A binder at this site had to accommodate a mixture of acidic, basic and hydrophobic side chains, spread across helices, loops and a strand. Covering such a surface strips water from charged groups, which costs energy unless they find new partners. The target was a YCII-related domain-containing protein from Gammaproteobacteria, possibly a single domain of it, and the binder was a 125-residue nanobody.

Target sequence: MDYFAIVCFDVAESADGRAKAGEEHRQRLRDLEAEGRLLTAGPLPRTDAYGRITEGYQGSIIIAAFDSLESARQWAKVDPYNAEGVYMETAVYPYKKVF

Starting nanobody: QVQLVESGGGLVQPGGSLRLSCAASGFRFSAVWMNWVRQPPGKGLEWVSDINQNSREITYADSVEGRFTIIRDNDKKMVYLQMTSLKTEDTAVYYCARGGGGKNGNLVLKYLKYEGQGTQVTVSS

Computed backbone of the complex, before any changes:
Amino acid sequence: MDYFAIVCFDVAESADGRAKAGEEHRQRLRDLEAEGRLLTAGPLPRTDAYGRITEGYQGSIIIAAFDSLESARQWAKVDPYNAEGVYMETAVYPYKKVF
Amino acid sequence: QVQLVESGGGLVQPGGSLRLSCAASGFRFSAVWMNWVRQPPGKGLEWVSDINQNSREITYADSVEGRFTIIRDNDKKMVYLQMTSLKTEDTAVYYCARGGGGKNGNLVLKYLKYEGQGTQVTVSS
């Protein structure tokens, strides 16, 4: 397996969808972690005009191991957040762990 | 309060055409991916096609590619499946569903959200 970076971009008002689907979404990440496939994951906080962290999120980053770029894309695409209107876009890149 | 109402099914001969419709209400339709899935007689669900929020990403199952076209209308909150060159193996109850789709049936079908009763398509000589 190789690592892939999954970069997700939220819709403008994602809070309700994150609340509705959040536990199922986190369970998918716990499943990867239990398999030893999760390098890191976390949401990206919003910022104000001065760059200060504010309430809510503008995206997510997940770095995890998959058999292929296609399997990583498919795993990301089926996320419960996509049924509840959280992400407007998700991009997937191969990732090399250097540090 | 989420509703998906499928319609447009019927009896057709092999080689025929049908257009299925899915009317959506009770959720932010333009914010989610939409899918068609089907259930052949005596079999489990089978993913058919998906379309993202702005229709820029569309995929099809290999068995239907080139014959079926998925279309969405965000203003009317409608998804359509234009079916042509129908075969007897296309006989199924067809459902629309929200969520991300794809060719990995076990993974996809686990996370799709279904609310409708489906519409029957029967392809028979």

All structures and effects on binding described here were computed, not measured in a laboratory. Numbering runs sequentially along each chain and follows no antibody scheme.

In the starting model, the binder's W33, D50 and T59 surrounded target K77, while binder R98 formed a salt bridge with target E84. The long third loop after R98 began with four glycines and went on to contact target Q74, V78, P80 and E24. Every mutation was in the binder. Each candidate was built on the incumbent, the best design so far, and its mutations were carried forward only if it outranked that design.

## Candidate 1: position 101

With G101->S, the binder was expected to bind far less tightly. This third-loop glycine had hydrogen-bonded to target Q74 through its backbone, and the mutant could not be placed reliably on the target. Glycine allows backbone angles that other residues resist, so this version of the loop may have needed that freedom.

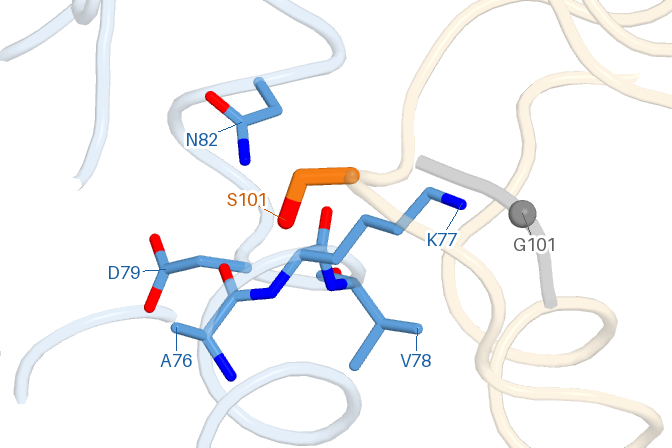
G101->S laid onto the earlier pose, with the old residue gray, the new side chain orange and target A76, K77, V78, D79 and N82 blue. The close-ups each come from a single predicted structure, whose polar contacts are dashed; the text follows the consensus of the predictions, so the two can differ.

## Candidate 2: positions 33, 101 and 113

The mutant carried W33->Y, G101->T and K113->Y; predicted binding was greatly diminished. W33 in CDR1 had rested against target K77 and N82, G101 had bonded to target Q74, and K113 had paired with target E24. No convincing complex emerged, so the smaller ring, the branched loop residue and the lost charge could not be judged separately.

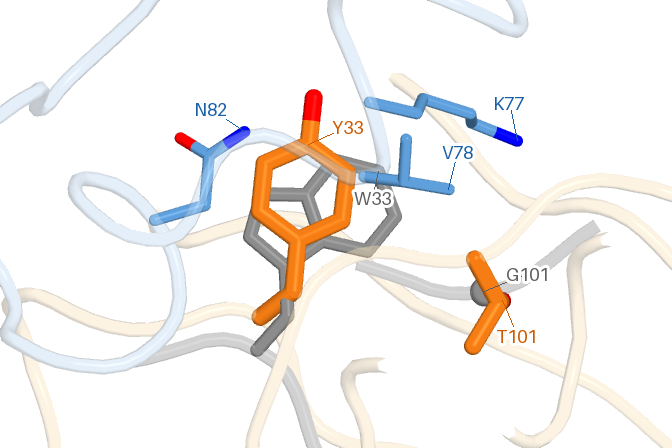
W33->Y and G101->T beside target K77, V78 and N82.

## Candidate 3: positions 28, 100 and 111

Modelled affinity after R28->L, G100->R and Y111->W was sharply reduced. The binder's R28, in CDR1, had hydrogen-bonded to the backbone of target E13. G100 had grazed target K77, V78 and N82, and Y111 had lain against the target's E24, R28, V78 and P80. The mutant's placement was uncertain. A large cation near target K77 was one plausible problem, although leucine also removed a hydrogen-bond donor and tryptophan added bulk.

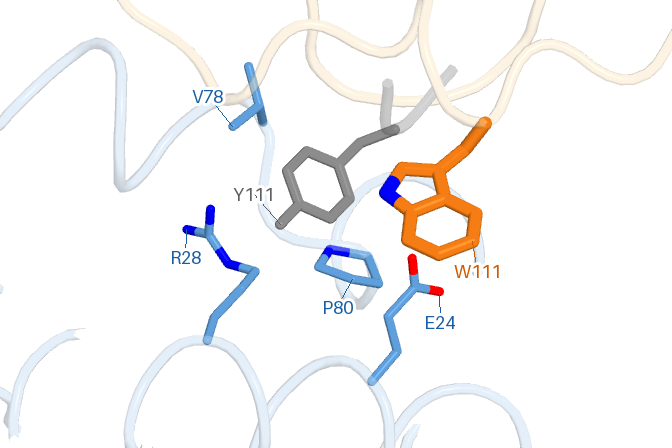
Y111->W laid onto the earlier pose, with the target's E24, R28, V78 and P80.

## Candidate 4: positions 102 and 111

The computation for G102->R and Y111->S gave much weaker binding. G102 had only brushed target Q74, whereas Y111 had covered a broad patch that included target V78 and P80. Serine could hardly replace that aromatic surface, but without a dependable structure the arginine remained a suspect too. The starting design was still the incumbent.

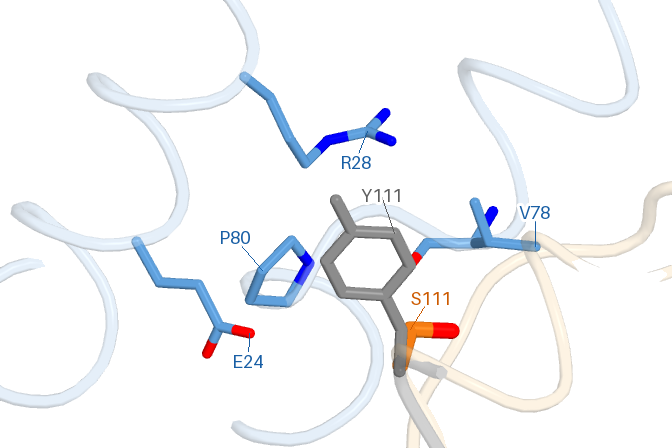
Y111->S laid onto the earlier pose, with the target's E24, R28, V78 and P80.

## Candidate 5: positions 59, 100 and 102

If T59->D, G100->A and G102->P were made, binding was predicted to be better. In CDR2, aspartate turned a hydrogen bond with target K77 into a salt bridge, joining the one from binder D50. Where the two glycines had made only glancing contact, A100 now leaned on target K77 and P102 on target V78.

Binder W33 also gained a backbone-to-backbone hydrogen bond with target N82, and R98 settled against target A83, while G101 lost its bond to target Q74 and K113 its bridge to target E24. Charge pairing, closer packing and a stiffer loop could each have contributed. All three mutations entered the new incumbent.

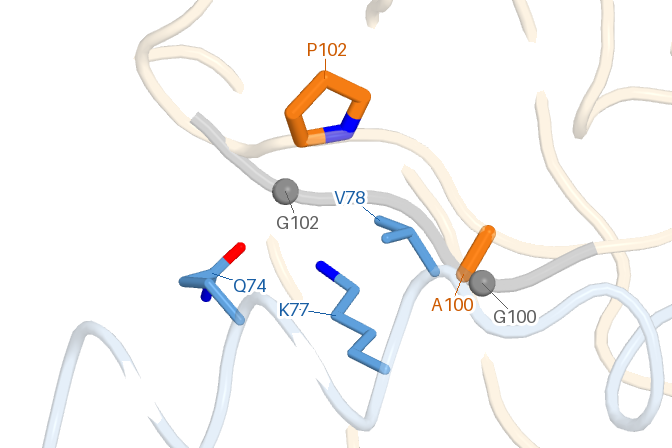
G100->A and G102->P beside target Q74, K77 and V78.

## Candidate 6: positions 101 and 113

Once G101->S and K113->R were in the sequence, predicted affinity was higher. The backbone at 101, by now hydrogen-bonded to target K77, kept that bond as serine. Arginine formed salt bridges with target E24 and E84, which lysine had scarcely reached. Both mutations were kept, though this comparison could not divide the credit. The serine rejected in candidate 1 was now acceptable, perhaps because its new neighbors had reshaped the loop.

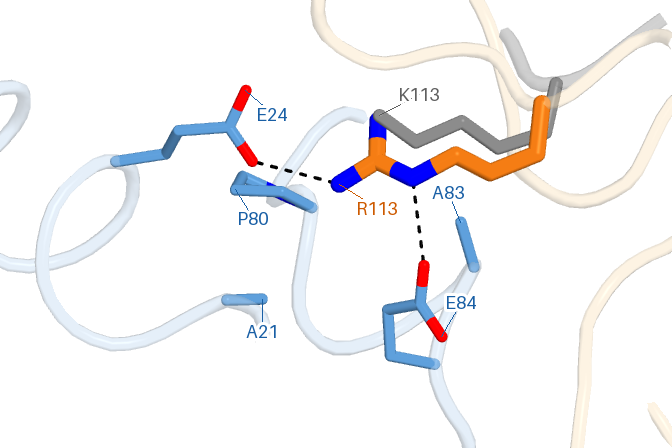
K113->R with target A21, E24, P80, A83 and E84.

## Candidate 7: positions 50, 98 and 100

With D50->W, R98->I and A100->F, the binder was expected to hold the target far less tightly. D50 in CDR2 had paired with target K77, and A100 had touched the same lysine. R98 had engaged target E84 and the backbone of target A83. No reliable binding mode remained. The mutations removed two charged partners and put large rings near the lysine, either of which could have disrupted the site.

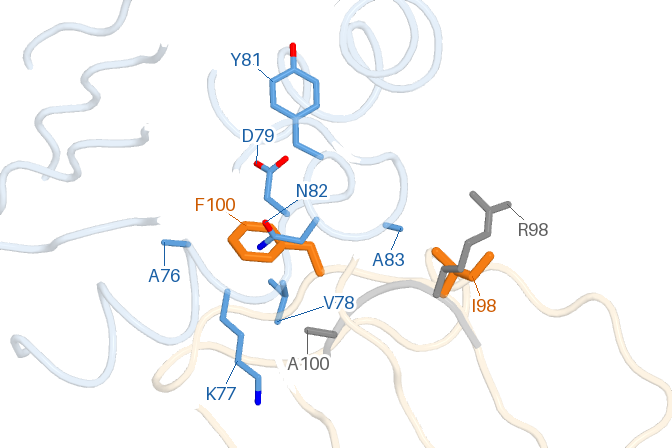
A100->F and R98->I laid onto the earlier pose, with target residues including K77, V78, Y81, N82 and A83.

## Candidate 8: positions 101, 103 and 113

The mutant carried S101->H, K103->L and R113->I; computed binding was heavily diminished. S101 and K103 had used their backbones to bond to target K77 and Q74, respectively, and R113 had bridged target E24 and E84. The complex became too uncertain to read. Backbone bonds can survive substitution in principle, but the new side chains may have altered the loop shape that presented them.

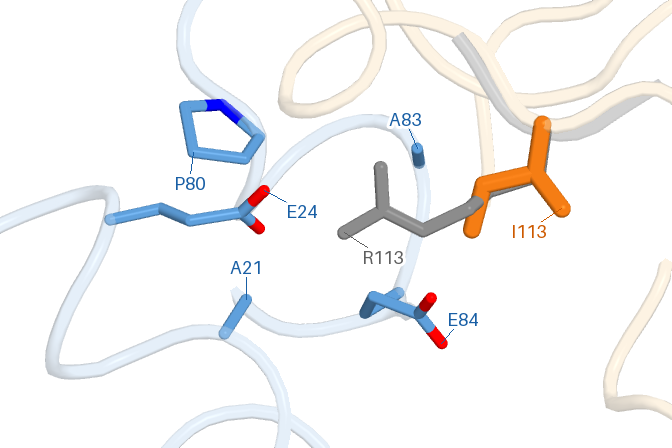
R113->I laid onto the earlier pose, with target A21, E24, P80, A83 and E84.

## Candidate 9: position 59

Predicted affinity after D59->Q was greatly reduced. Aspartate had formed a salt bridge with target K77, and the glutamine mutant found no trustworthy placement. Glutamine can hydrogen-bond but is neutral and longer, so this single mutation suggested that the position needed the charge, the shorter reach or both.

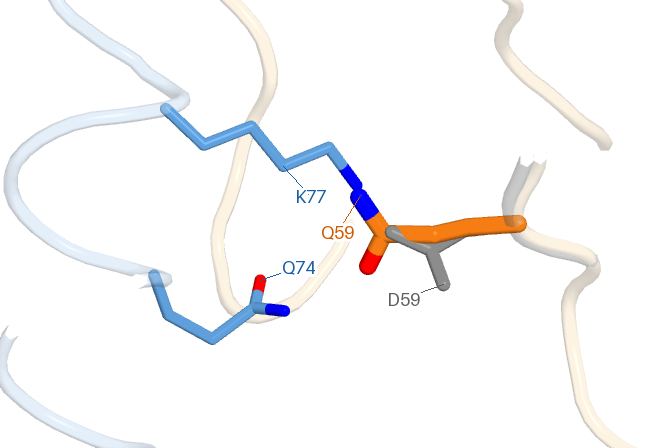
D59->Q laid onto the earlier pose, with target Q74 and K77.

## Candidate 10: position 113

The computation for R113->K gave tighter binding. The restored lysine made no consistent target contact, giving up arginine's bridges to target E24 and E84. Elsewhere, binder R56 gained a salt bridge with target E89, and D59 gained a hydrogen bond to target Q74 while approaching the like-charged target E70. Binder V32, R98 and Y111 each lost some packing.

The local contacts did not explain the gain, which may have come from a shift favoring CDR2. This candidate became the incumbent. It differed from candidate 5 only by G101->S, which showed that serine was favorable in the remodelled loop.

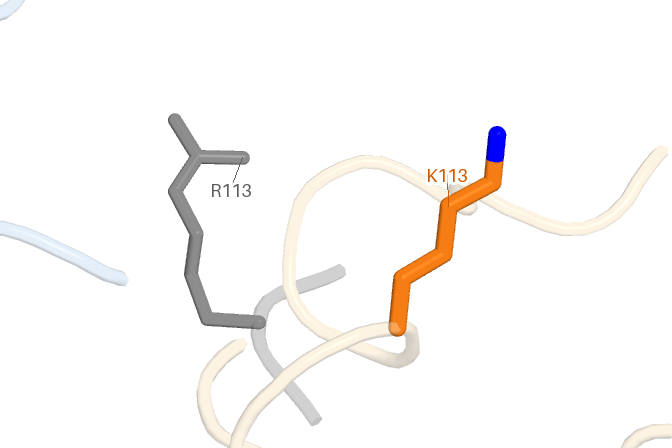
R113->K with the old binder laid onto the new pose and no target residue near enough to draw.

## Candidate 11: positions 28 and 32

If R28->K and V32->L were made, binding was predicted to be far poorer. In CDR1, lysine lost arginine's bond to the backbone of target E13, and leucine only skimmed target N82 through G85, where valine had sat against target A83. Neighboring binder W33 lost both its packing and its backbone bond with target N82, suggesting that the loop had been displaced. New contacts from binder N54 and Y111 did not compensate.

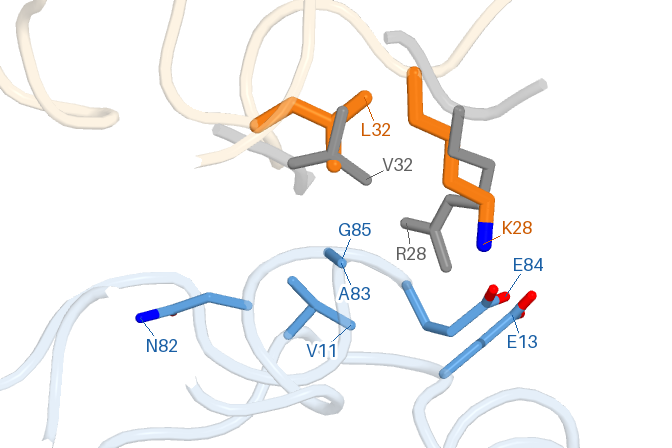
V32->L and R28->K with target V11, E13 and N82 through G85.

## Candidate 12: position 101

Once S101->F was in the sequence, modelled affinity was much lower. Serine had made a backbone hydrogen bond to target K77, whereas the phenylalanine mutant had no well-defined binding mode. A large ring probably did not suit a loop lying so close to the target helix.

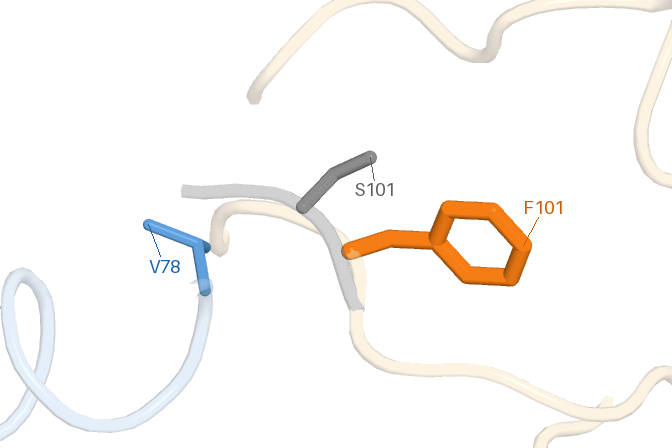
S101->F beside target V78.

## Candidate 13: position 101

With S101->T, the binder was expected to bind much less tightly. Threonine preserved the backbone bond to target K77, but farther along the loop K110 lost its salt bridge to target E24 and Y111 its packing against target A83. Even one added methyl group seemed enough to disturb the loop, perhaps because branching close to the backbone changes its preferred angles.

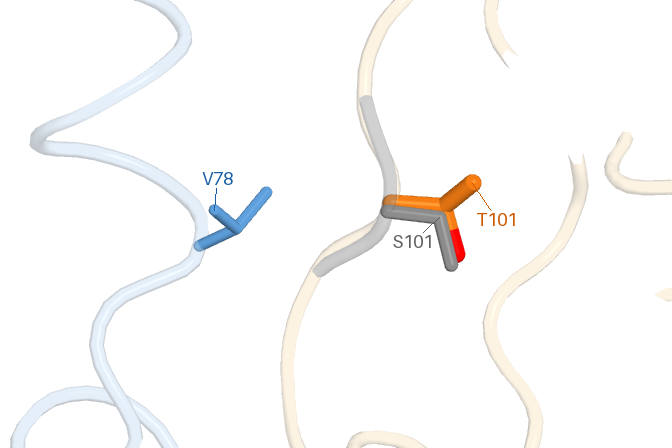
S101->T beside target V78.

## Candidate 14: positions 59 and 102

The mutant carried the reversions D59->T and P102->G; predicted binding was severely diminished. D59 had engaged target K77 and Q74, and P102 had rested on target V78. No credible complex was obtained. Losing the charge could have been sufficient, as candidate 9 suggested, so the proline's own contribution stayed unresolved.

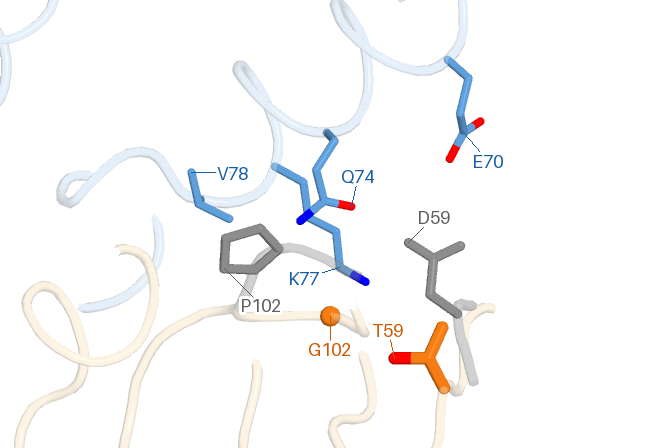
D59->T and P102->G with target E70, Q74, K77 and V78.

## Candidate 15: position 98

Computed affinity after R98->Y was steeply reduced. Arginine had bridged target E84 and hydrogen-bonded to the backbone of target A83, while tyrosine held no lasting contact. Binder V32, W33 and Y111 also lost interactions with target A83, N82 and E84, respectively, suggesting that arginine helped seat this whole segment.

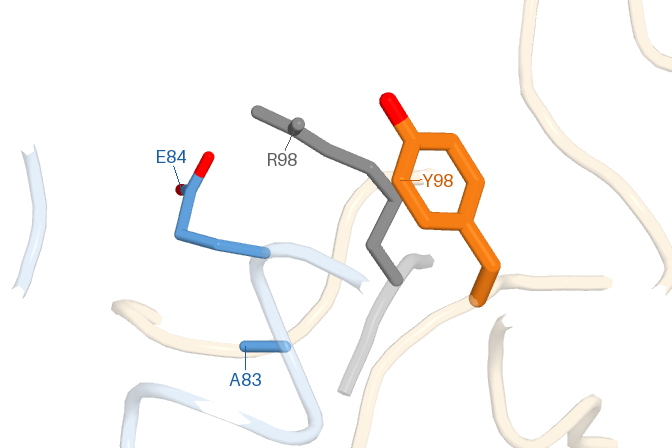
R98->Y beside target A83 and E84.

## Candidate 16: position 98

The computation for R98->Q gave far weaker binding. Glutamine barely reached target A83, and the same three neighboring interactions disappeared as with tyrosine, although binder N54 and E57 gained contacts. Both neutral replacements removed a like charge near target K20, so arginine's favorable bonds apparently outweighed that repulsion.

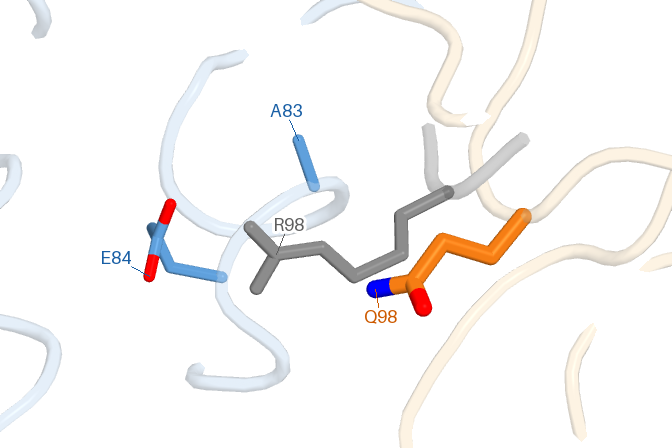
R98->Q beside target A83 and E84.

## Candidate 17: position 100

If A100->G was made, binding was expected to be much poorer. Alanine's packing against target K77 gave way to marginal contact with target K77, V78 and N82, and binder R56 lost its bridge to target E89. This reversion isolated a single methyl group, which plausibly both filled space and restrained the backbone.

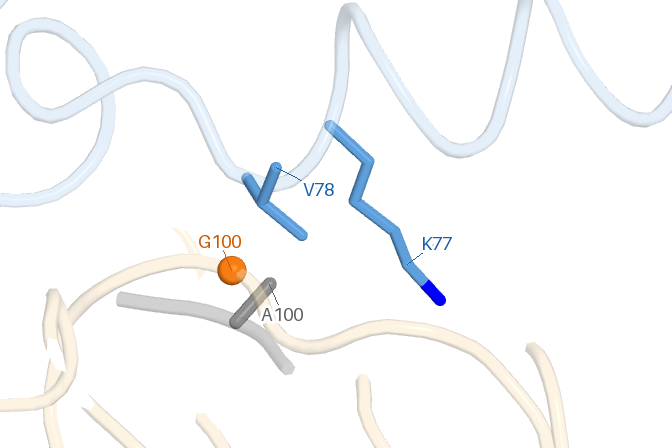
A100->G beside target K77 and V78.

## Candidate 18: positions 53, 59 and 102

Once Q53->Y, D59->T and P102->G were in the sequence, predicted affinity was far lower. Q53 in CDR2 had bonded to the backbone of target Y87 and lain against target M88, while D59 and P102 had held target Q74, K77 and V78. The mutant could not be positioned with confidence. Since the two reversions had already fared badly in candidate 14, this said little about tyrosine.

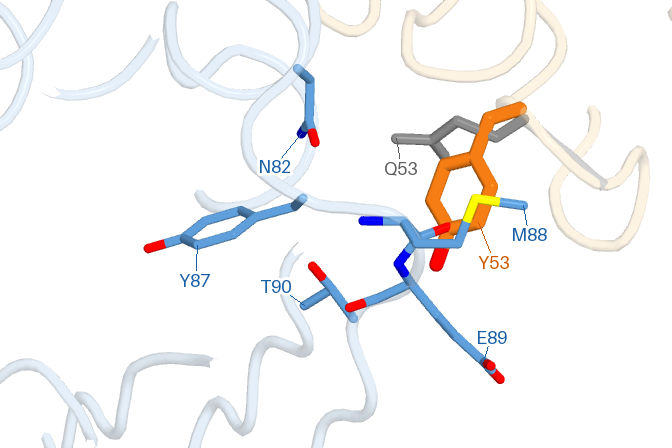
Q53->Y laid onto the earlier pose, with target N82, Y87, M88, E89 and T90.

## Candidate 19: positions 32 and 59

With V32->Q and D59->W, the binder was expected to bind far less tightly. Glutamine replaced a compact hydrophobic contact with target A83, and tryptophan replaced an acidic partner of target K77 with a bulky neutral ring. Either could have been responsible, and the model offered no dependable arrangement to distinguish them.

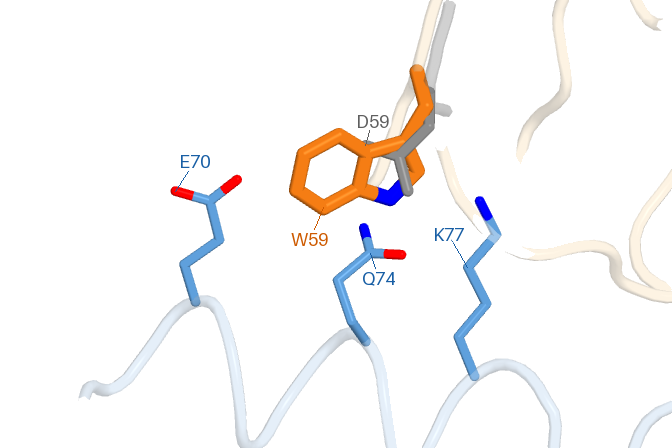
D59->W with target E70, Q74 and K77.

## The resulting design

Candidate 10 was the best overall. It carried T59->D, G100->A, G101->S and G102->P, was predicted to bind far better than the start, and had a confidently modelled interface.

Final nanobody: QVQLVESGGGLVQPGGSLRLSCAASGFRFSAVWMNWVRQPPGKGLEWVSDINQNSREIDYADSVEGRFTIIRDNDKKMVYLQMTSLKTEDTAVYYCARGASPKNGNLVLKYLKYEGQGTQVTVSS

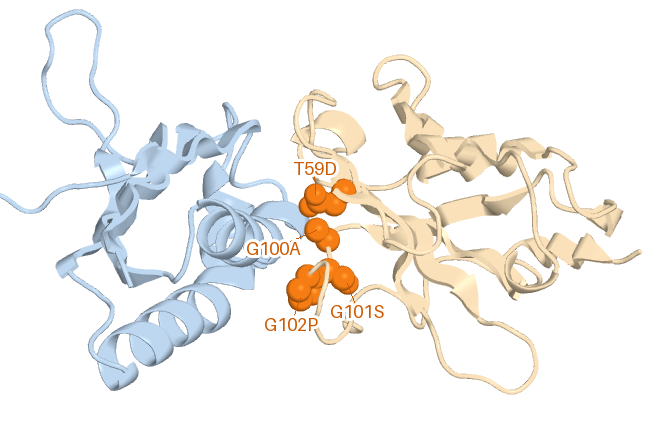
The whole final complex, with the target pale blue, the binder pale orange and the side chains that differ from the start as orange spheres.

The predictions favored a binder that enclosed target K77, with short acidic side chains at 50 and 59, tryptophan at 33, alanine at 100 and a backbone hydrogen bond from 101. They also favored arginine at 98 to engage target A83 and E84. Single mutations supported the choices at 59, 98, 100 and 101. The case for W33 and D50 rested on contacts and combined mutations, as did that for P102 against target V78, V32 against target A83, and R28 and Q53 as partners for the target backbone. Binder R56 and K110 paired with target E89 and E24 but were never varied.

The changes to avoid were neutral replacements at 59 or 98, glycine at 100, and branched or bulky residues at 101, where serine was favored only after the mutations at 59, 100 and 102. Replacing Y111, which ended against target A83 and E84, also fared poorly, though it was never tried alone. At 113, the predictions preferred a lysine without steady contacts to an arginine that formed salt bridges, so an added charge pair was worth keeping only if the interface as a whole benefited.